# Designing a minibinder against an archaeal DUF424 family protein

The target is a DUF424 family protein from Archaea, or possibly one domain of it.

Target sequence: MDNILIRVHESYRWVVAVCDTDVFGRKLVDSGVGSRQSAVEGQEGESRRVLDVSGDFFKGEEFNEIEARGEIVRCANEDATFNFVGKDSVELAKELGIVKDEGVMEIEGVPVALVLL

Starting binder sequence: MDELEKIMKKVLSFVQNPVKKPGEDDAEARIRAQIILQKLYRKLKKLPEEEKEKKEILIALIKKYLIFFNSEDSEEEKKKIIKKLKELIKESQ

Folding the sequences together gives this model.
């Protein structure tokens, strides 16, 4: 596993942003305009949703696998919410039991999970 | 008004506000939204298992709002979420 970025936003309740290092800086779009479709009257022709991984929310410190496991568990013990973006980040969260398969979506082939508990 | 409808209206009221408060940066706005909506999510999860379909739709809307939070394109997604919330509330009346 390559290093991942972890940013702990310490507030009334902790909000922890976790992403793969190679995903940071991207804006992931959840719709593709792959085919030429005319919008039918009364129907939506396309939908565009953007996950922004380029800002300060995900701008964290690099952690190796061992360090990342420890930090995520520490944050979970503080009753944190989590935003996981990336194959390595989401797989680590699944291994720790914080994320389940049904809680994972994909955007541009990138796994994404939100933990609100 | 039942408790599910109360929560739906609170989520709608929050989402209808501007994404950022004056002086707030994007990360601060995302953190605030996640904390506020997480509190409503907890209340929603504690409700009796009645109207499970409406609860799951509301949970999905909250998660979608938070996942796709805070880009210039998020305003279009926000409008779609608001429309769906209003429809869900009408179905509860």
């Amino acid at each position: 596993m390559d290093n991942i970025l972890i940013r702990v936003h310490e507030s009334y309740r902790w909000v922890v942003a976790v992403c793969d290092t190679d995903v940071f800086g991207r804006k992931l779009v959840d719709s593709g305009v792959g085919s030429r479709q005319s919008a039918v009257e009364g129907q939506e022709g396309e939908s565009r949703r953007v996950l922004d991984v380029s800002g300060d929310f995900f701008k964290g410190e690099e952690f190796n696998e061992i360090e990342a496991r420890g930090e995520i568990v520490r944050c979970a013990n503080e009753d944190a919410t989590f935003n996981f973006v990336g194959k390595d980040s989401v797989e680590l969260a699944k291994e720790l039991g914080i994320v389940k398969d049904e809680g994972v979506m994909e955007i541009e082939g990138v796994p994404v999970a939100l933990v609100l508990l | 008004m039942d408790e599910l409808e109360k929560i739906m209206k609170k989520v709608l009221s929050f989402v209808q506000n501007p994404v950022k408060k004056p002086g707030e940066d994007d990360a601060e706005a995302r953190i605030r939204a996640q904390i506020i909506l997480q509190k409503l999510y907890r209340k929603l999860k504690k409700l009796p298992e009645e109207e499970k379909e409406k609860k799951e739709i509301l949970i999905a809307l909250i998660k979608k709002y938070l996942i796709f939070f805070n880009s210039e394109d998020s305003e279009e997604e926000k409008k779609k979420i608001i429309k769906k919330l209003k429809e869900l509330i009408k179905e509860s009346q």

All structures and outcomes here are computed predictions, and none has been checked by experiment.

## Helices 2 and 3 and the target's hydrophobic side chains

L66N+D73E+K83R ranks far below the starting design, which is the current lead, and the model cannot place it reliably on the target. Binder Leu66 originally rests against target Leu114 and Leu116, while binder Asp73 and Lys83 make no consistent contact. Putting polar asparagine against the leucines is the likeliest cause, although the combination cannot prove it.

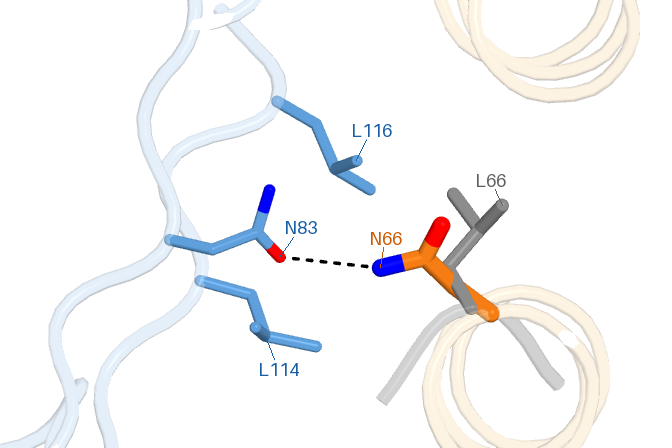
L66N beside target Asn83, Leu114 and Leu116, with the old side chain gray, the new one orange and target residues blue. Only one of the repeated predictions is pictured each time, with dashes for its possible hydrogen bonds; the text goes by what most predictions agree on, which may be fewer bonds.

R42Q+F68V+K80R also scores far below the lead, leaving the binding mode uncertain. In the lead, binder Arg42 forms a salt bridge with target Asp79, and binder Lys80 hydrogen-bonds to target Ser47. Binder Phe68 lies against target Asp30, Arg49, Val50, Leu51, Met105 and Ile107. Valine is probably too small to cover that surface, but the lost charge at 42 may matter too.

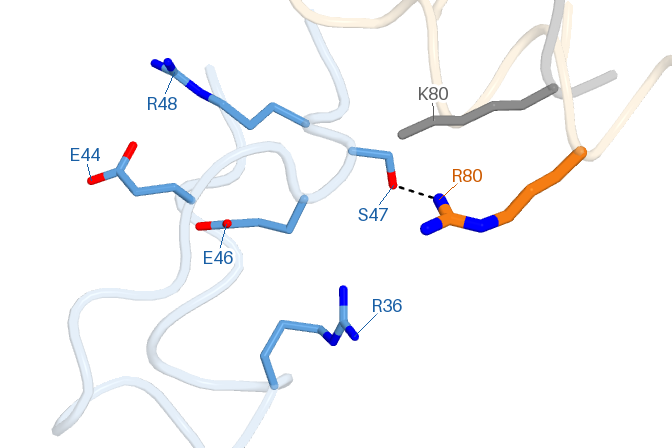
K80R near target Glu46, Ser47 and Arg48.

With Q34M+Y41L+K63V, binding becomes much less likely, by the model, and no dependable complex emerges. Methionine cannot reproduce the hydrogen bonds from binder Gln34 to target Thr81 and Asn83. The other mutations alter the side chains touching target Leu116 and Leu114, respectively, so the blame cannot be divided.

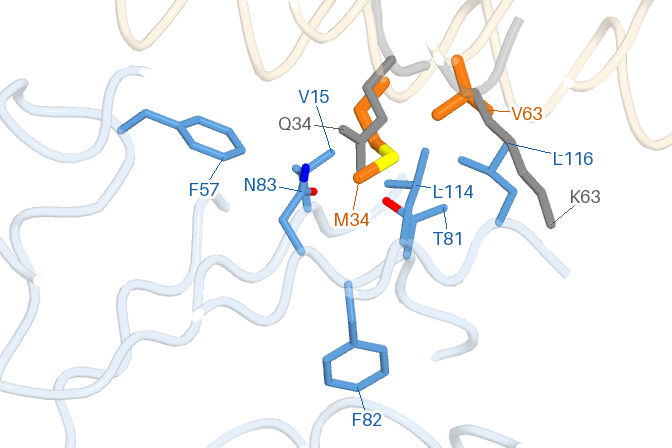
Q34M and K63V overlaid on the lead's pose, near target Thr81, Asn83, Leu114 and Leu116.

Y41P alone ranks far lower and has no well-defined placement. Proline removes the binder ring that covers target Leu116. It also lacks a backbone amide hydrogen, so it may distort helix 2.

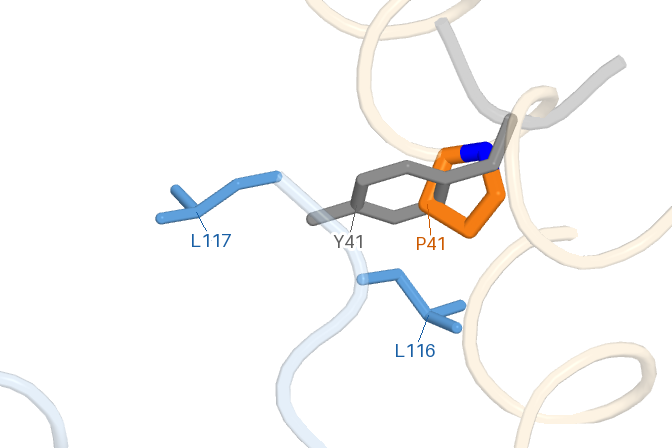
Y41P overlaid on the lead's pose, beside target Leu116 and Leu117.

R30Q is expected to be a much weaker binder. Glutamine still touches target Phe57, as the binder's arginine does, but its neighbours shift. Binder Ala27 leaves Phe57, and binder Ile35 leaves target Val15. Binder Gln34 moves against both of those target residues and gives up its hydrogen bond with target Thr81, which binder Gln38 takes over. Arginine's long chain and flat, charged tip may seat the helix better against the aromatic ring.

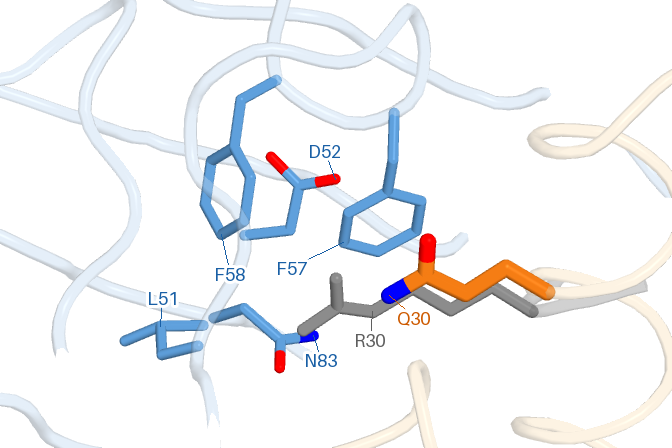
R30Q near target Asp52, Phe57 and Phe58.

I62P scores far below the lead, with no trustworthy arrangement of the two chains. Binder Ile62 only grazes target Leu116, so the lost contact explains little. More plausibly, proline disrupts helix 3, which carries binder Leu66, Ile67 and Phe68.

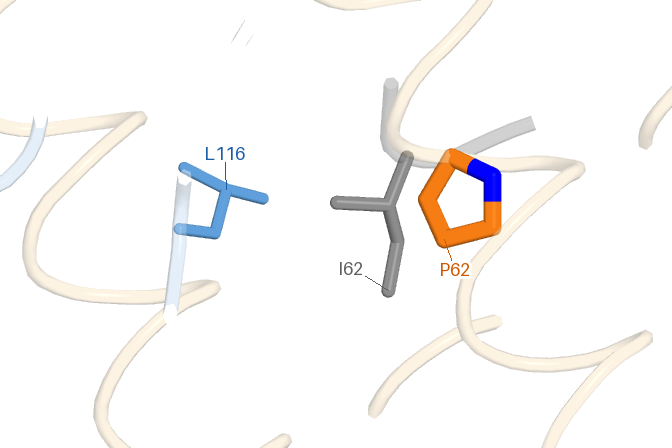
I62P near target Leu116.

The model finds R30I much less likely to bind and cannot settle on a complex. Although isoleucine is hydrophobic, it is short and branched where binder Arg30 reaches out to target Phe57. Together with the glutamine result, this suggests that reach or charge matters here.

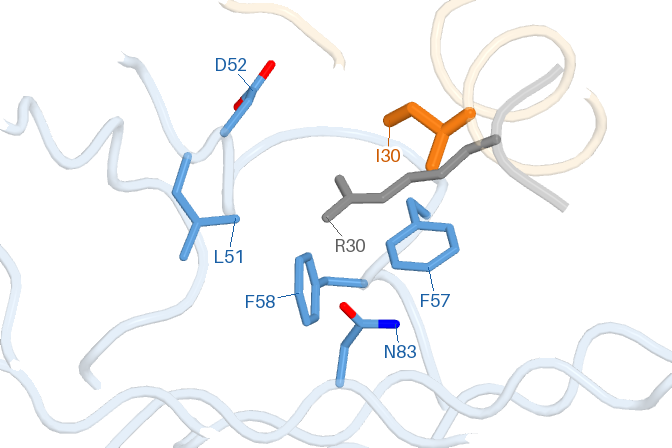
R30I near target Leu51, Asp52 and Phe57.

K63Y+K64F+L66N ranks far lower, again without a credible pose. Bulky rings replace binder Lys63, which touches target Leu114, and binder Lys64, which sits against the like-charged target Arg49. Crowding is possible, but the recurring loss of binder Leu66 is also a suspect.

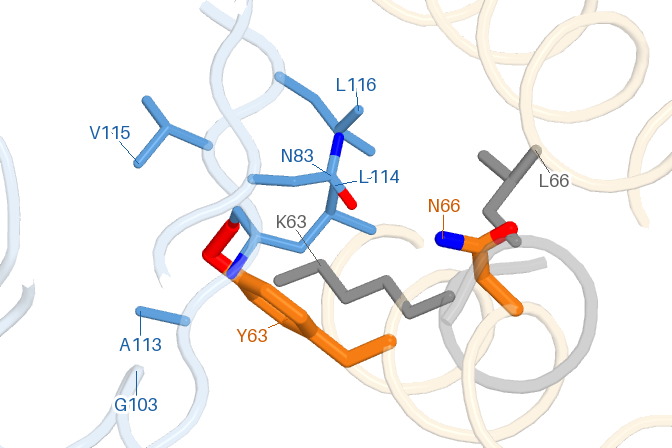
K63Y and L66N near target Leu114, Val115 and Leu116.

Y41M scores far below the lead. The binder's methionine keeps the contact with target Leu116 and adds Leu117, while binder Ser71 and Asp73 reach target Val50 and Ser47, respectively. However, binder Gln38 loses its hydrogen bonds to the backbone of Leu116 and Leu117, and binder Ile35 leaves target Val15. A rigid ring may support this region better than a flexible chain does.

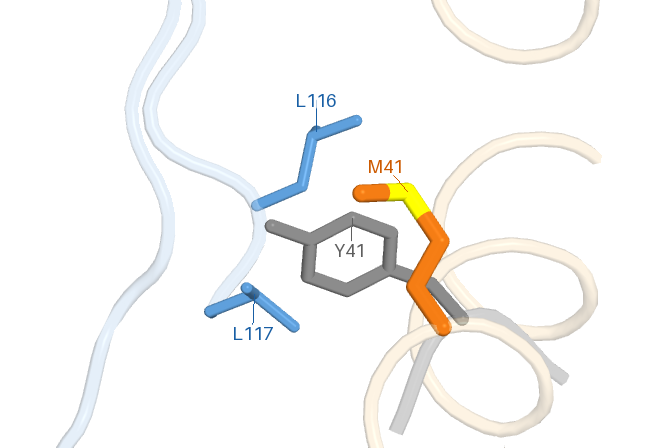
Y41M beside target Leu116 and Leu117.

## Around target Arg49 and Phe57

K64E ranks above the starting design and becomes the current lead. The binder's lysine places a positive charge next to target Arg49, whereas glutamate forms a salt bridge with it and hydrogen-bonds to target Ser38. Binder Leu61 and Lys80 also gain contact with target Ala39 and Val40, respectively. Turning repulsion into attraction probably accounts for the improvement.

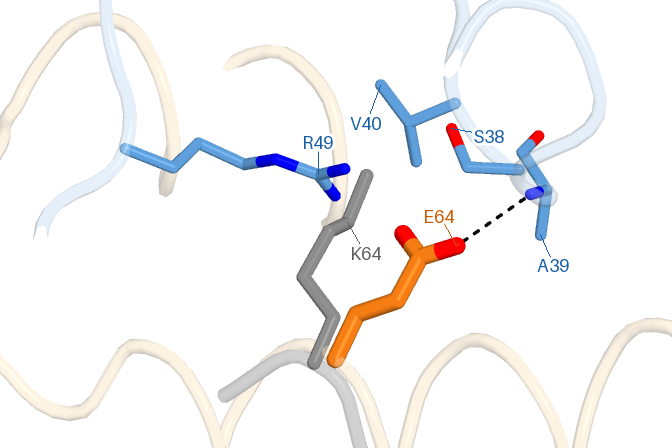
K64E with target Ser38, Ala39, Val40 and Arg49.

Built on this lead, R30G+I35T+E77A is predicted to bind much more weakly. Glycine scarcely reaches target Phe57, which binder Ile31 also leaves. Threonine gives up the contact of binder Ile35 with target Val15 and merely brushes target Ser11. Alanine loses binder Glu77's hydrogen bond to target Ser47 and most of its contact with target Arg49. Any of these truncations could contribute.

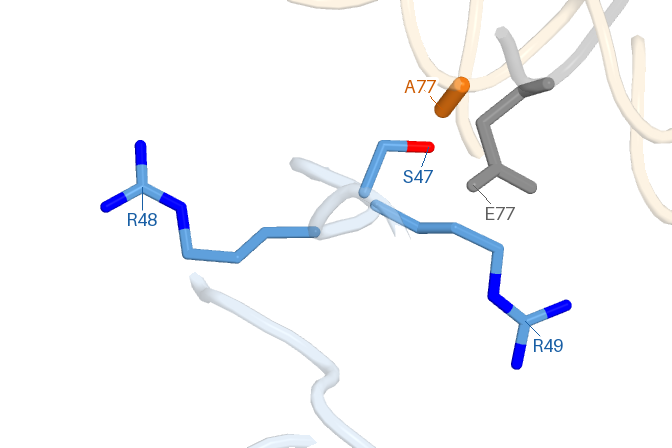
E77A near target Ser47, Arg48 and Arg49.

R30K+Q34R+K39R ranks far lower, even though positions 30 and 39 stay positive. Binder Lys30 does not hold target Phe57, and binder Arg39 loses the lysine's contact with target Tyr12. Binder Arg34 takes up Phe57 and keeps the hydrogen bond to target Asn83, but not that to Thr81. Binder Ala27 also comes away from the target. Charge alone may be insufficient at 30, though the accompanying mutations cloud that inference.

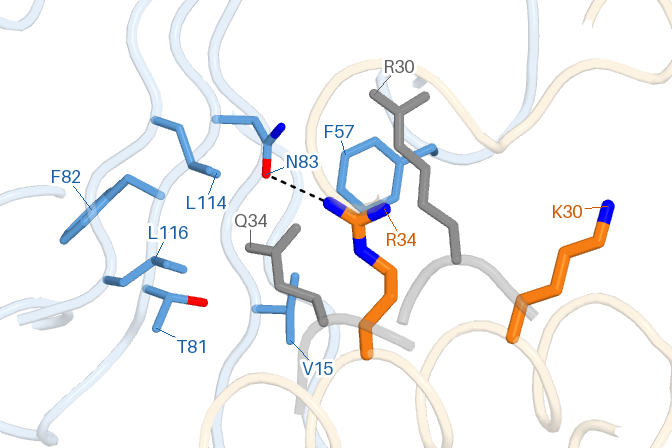
Q34R and R30K near target Phe57, Thr81 and Asn83.

## Helix 2, the Ser11–Arg13 loop and the target's C-terminus

I35N scores about level with the lead and is not kept. In place of isoleucine's hydrophobic contact with target Val15, the binder's asparagine hydrogen-bonds to target Ser11 and the backbone of Arg13, and rests against Arg13. Binder Leu61 loses target Ala39. The gains and losses appear to cancel.

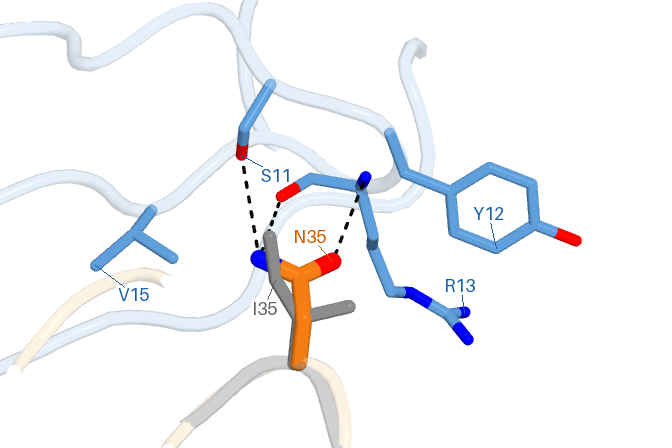
I35N with target Ser11, Tyr12, Arg13 and Val15.

By the model, I35N+Q38N+Y41H is more likely to bind, and it becomes the current lead with K64E retained. Binder Asn35 makes the same loop contacts as before. Binder Asn38 gives up glutamine's contacts with target Arg13, stays against target Thr81 and Leu116, and shifts its backbone hydrogen bond from Leu116 to Leu117. Binder His41 keeps a ring on Leu116 and also hydrogen-bonds to the Leu117 backbone. Binder Arg42 loses its salt bridge with target Asp79.

Since I35N is neutral alone, the gain seems to require Q38N, Y41H or both, perhaps working with Asn35. Together, they plausibly hold the end of the target chain better.

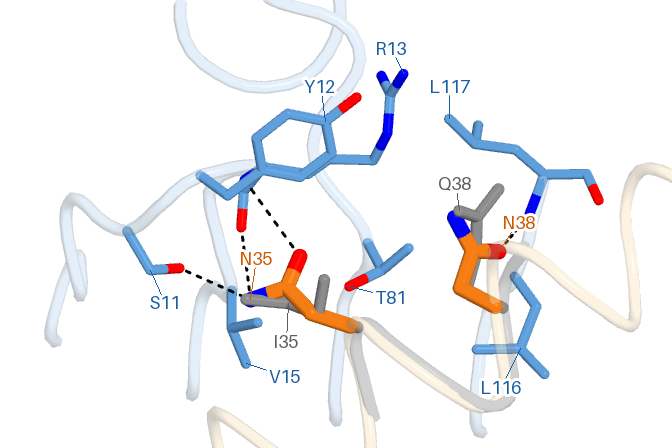
Q38N and I35N with target Ser11, Arg13, Thr81, Leu116 and Leu117.

## Helix 3 and its surroundings

R42V+K63Y+F68L falls far below the new lead, and its position on the target is unresolved. The mutations replace binder Arg42 against target Leu117, binder Lys63 against target Leu114, and binder Phe68 in its broad hydrophobic site. Shrinking Phe68 is again a reasonable suspect, but both variants that shrink it also replace Arg42.

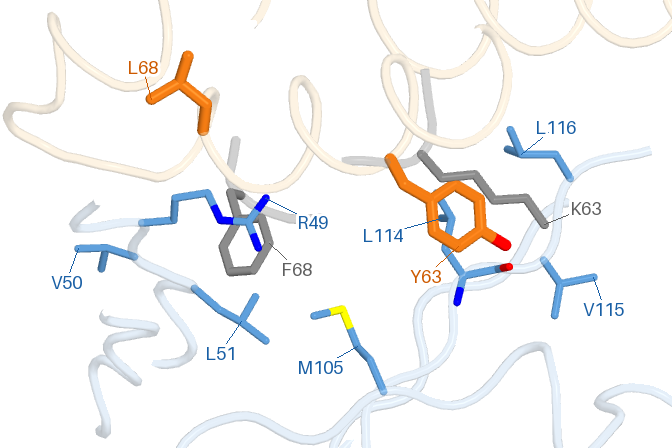
F68L and K63Y overlaid on the lead's pose, near target Val50, Leu51, Met105 and Leu114.

D73E leaves the ranking essentially unchanged and is not carried forward. Binder Asp73 lies in a loop with no lasting target contact, and the longer glutamate only skims target Val50. This tolerance suggests that D73E is not the main problem in L66N+D73E+K83R.

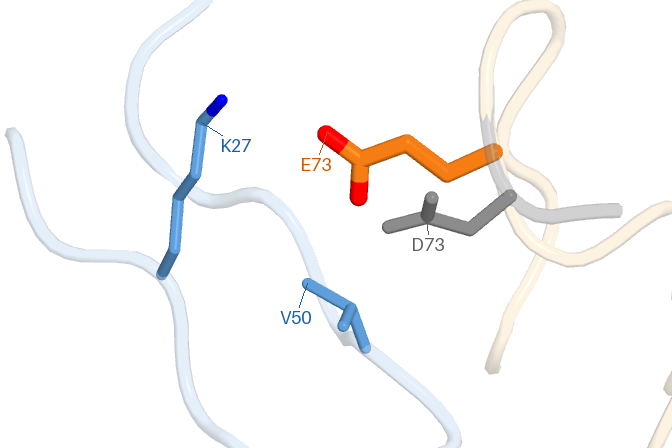
D73E near target Lys27 and Val50.

I57K likewise scores about the same, so the lead stands. Binder Ile57 has only a glancing contact with target Ala39, and lysine makes no steady one, consistent with a position outside the core interface.

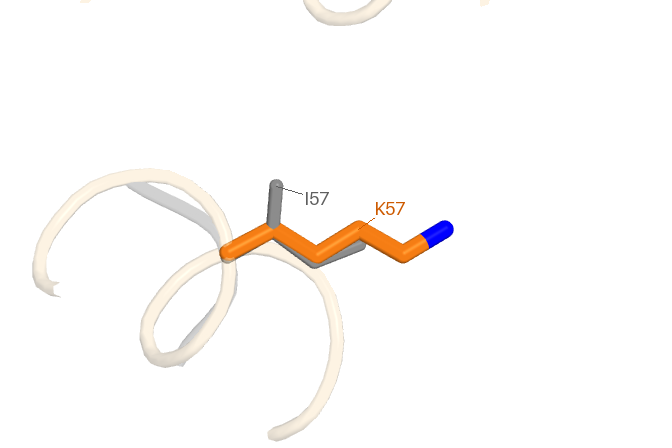
I57K, with no target residue close enough to be drawn.

## What the target wants from a binder

The best design carries I35N+Q38N+Y41H+K64E and ranks far above the start, with a confidently predicted interface.

Final binder sequence: MDELEKIMKKVLSFVQNPVKKPGEDDAEARIRAQNILNKLHRKLKKLPEEEKEKKEILIALIKEYLIFFNSEDSEEEKKKIIKKLKELIKESQ

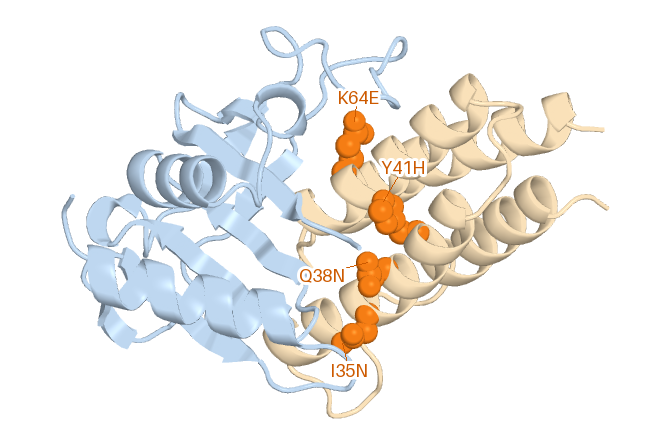
The final complex, with the target pale blue, the binder pale orange and the mutated side chains as orange spheres.

On helix 3, the predictions favor an acidic residue at binder position 64, facing target Arg49 and Ser38. They also favor keeping hydrophobic binder Leu66, Ile67 and Phe68 over the surface formed by target Leu51, Met105, Ile107, Leu114 and Leu116, although none is mutated alone.

On helix 2, they favor binder Arg30 against target Phe57 and the hydrogen bonds of binder Gln34 to target Thr81 and Asn83. As a set, binder Asn35, Asn38 and His41 suit the target's Ser11–Arg13 loop and terminal leucines, with position 41 apparently preferring a ring that can hydrogen-bond. Binder positions 57 and 73 tolerate the changes tried.

The modelled results argue against proline within these helices, replacing Arg30, methionine at 41 and a positive charge facing target Arg49. Less certainly, they discourage smaller or polar side chains at binder positions 66 and 68.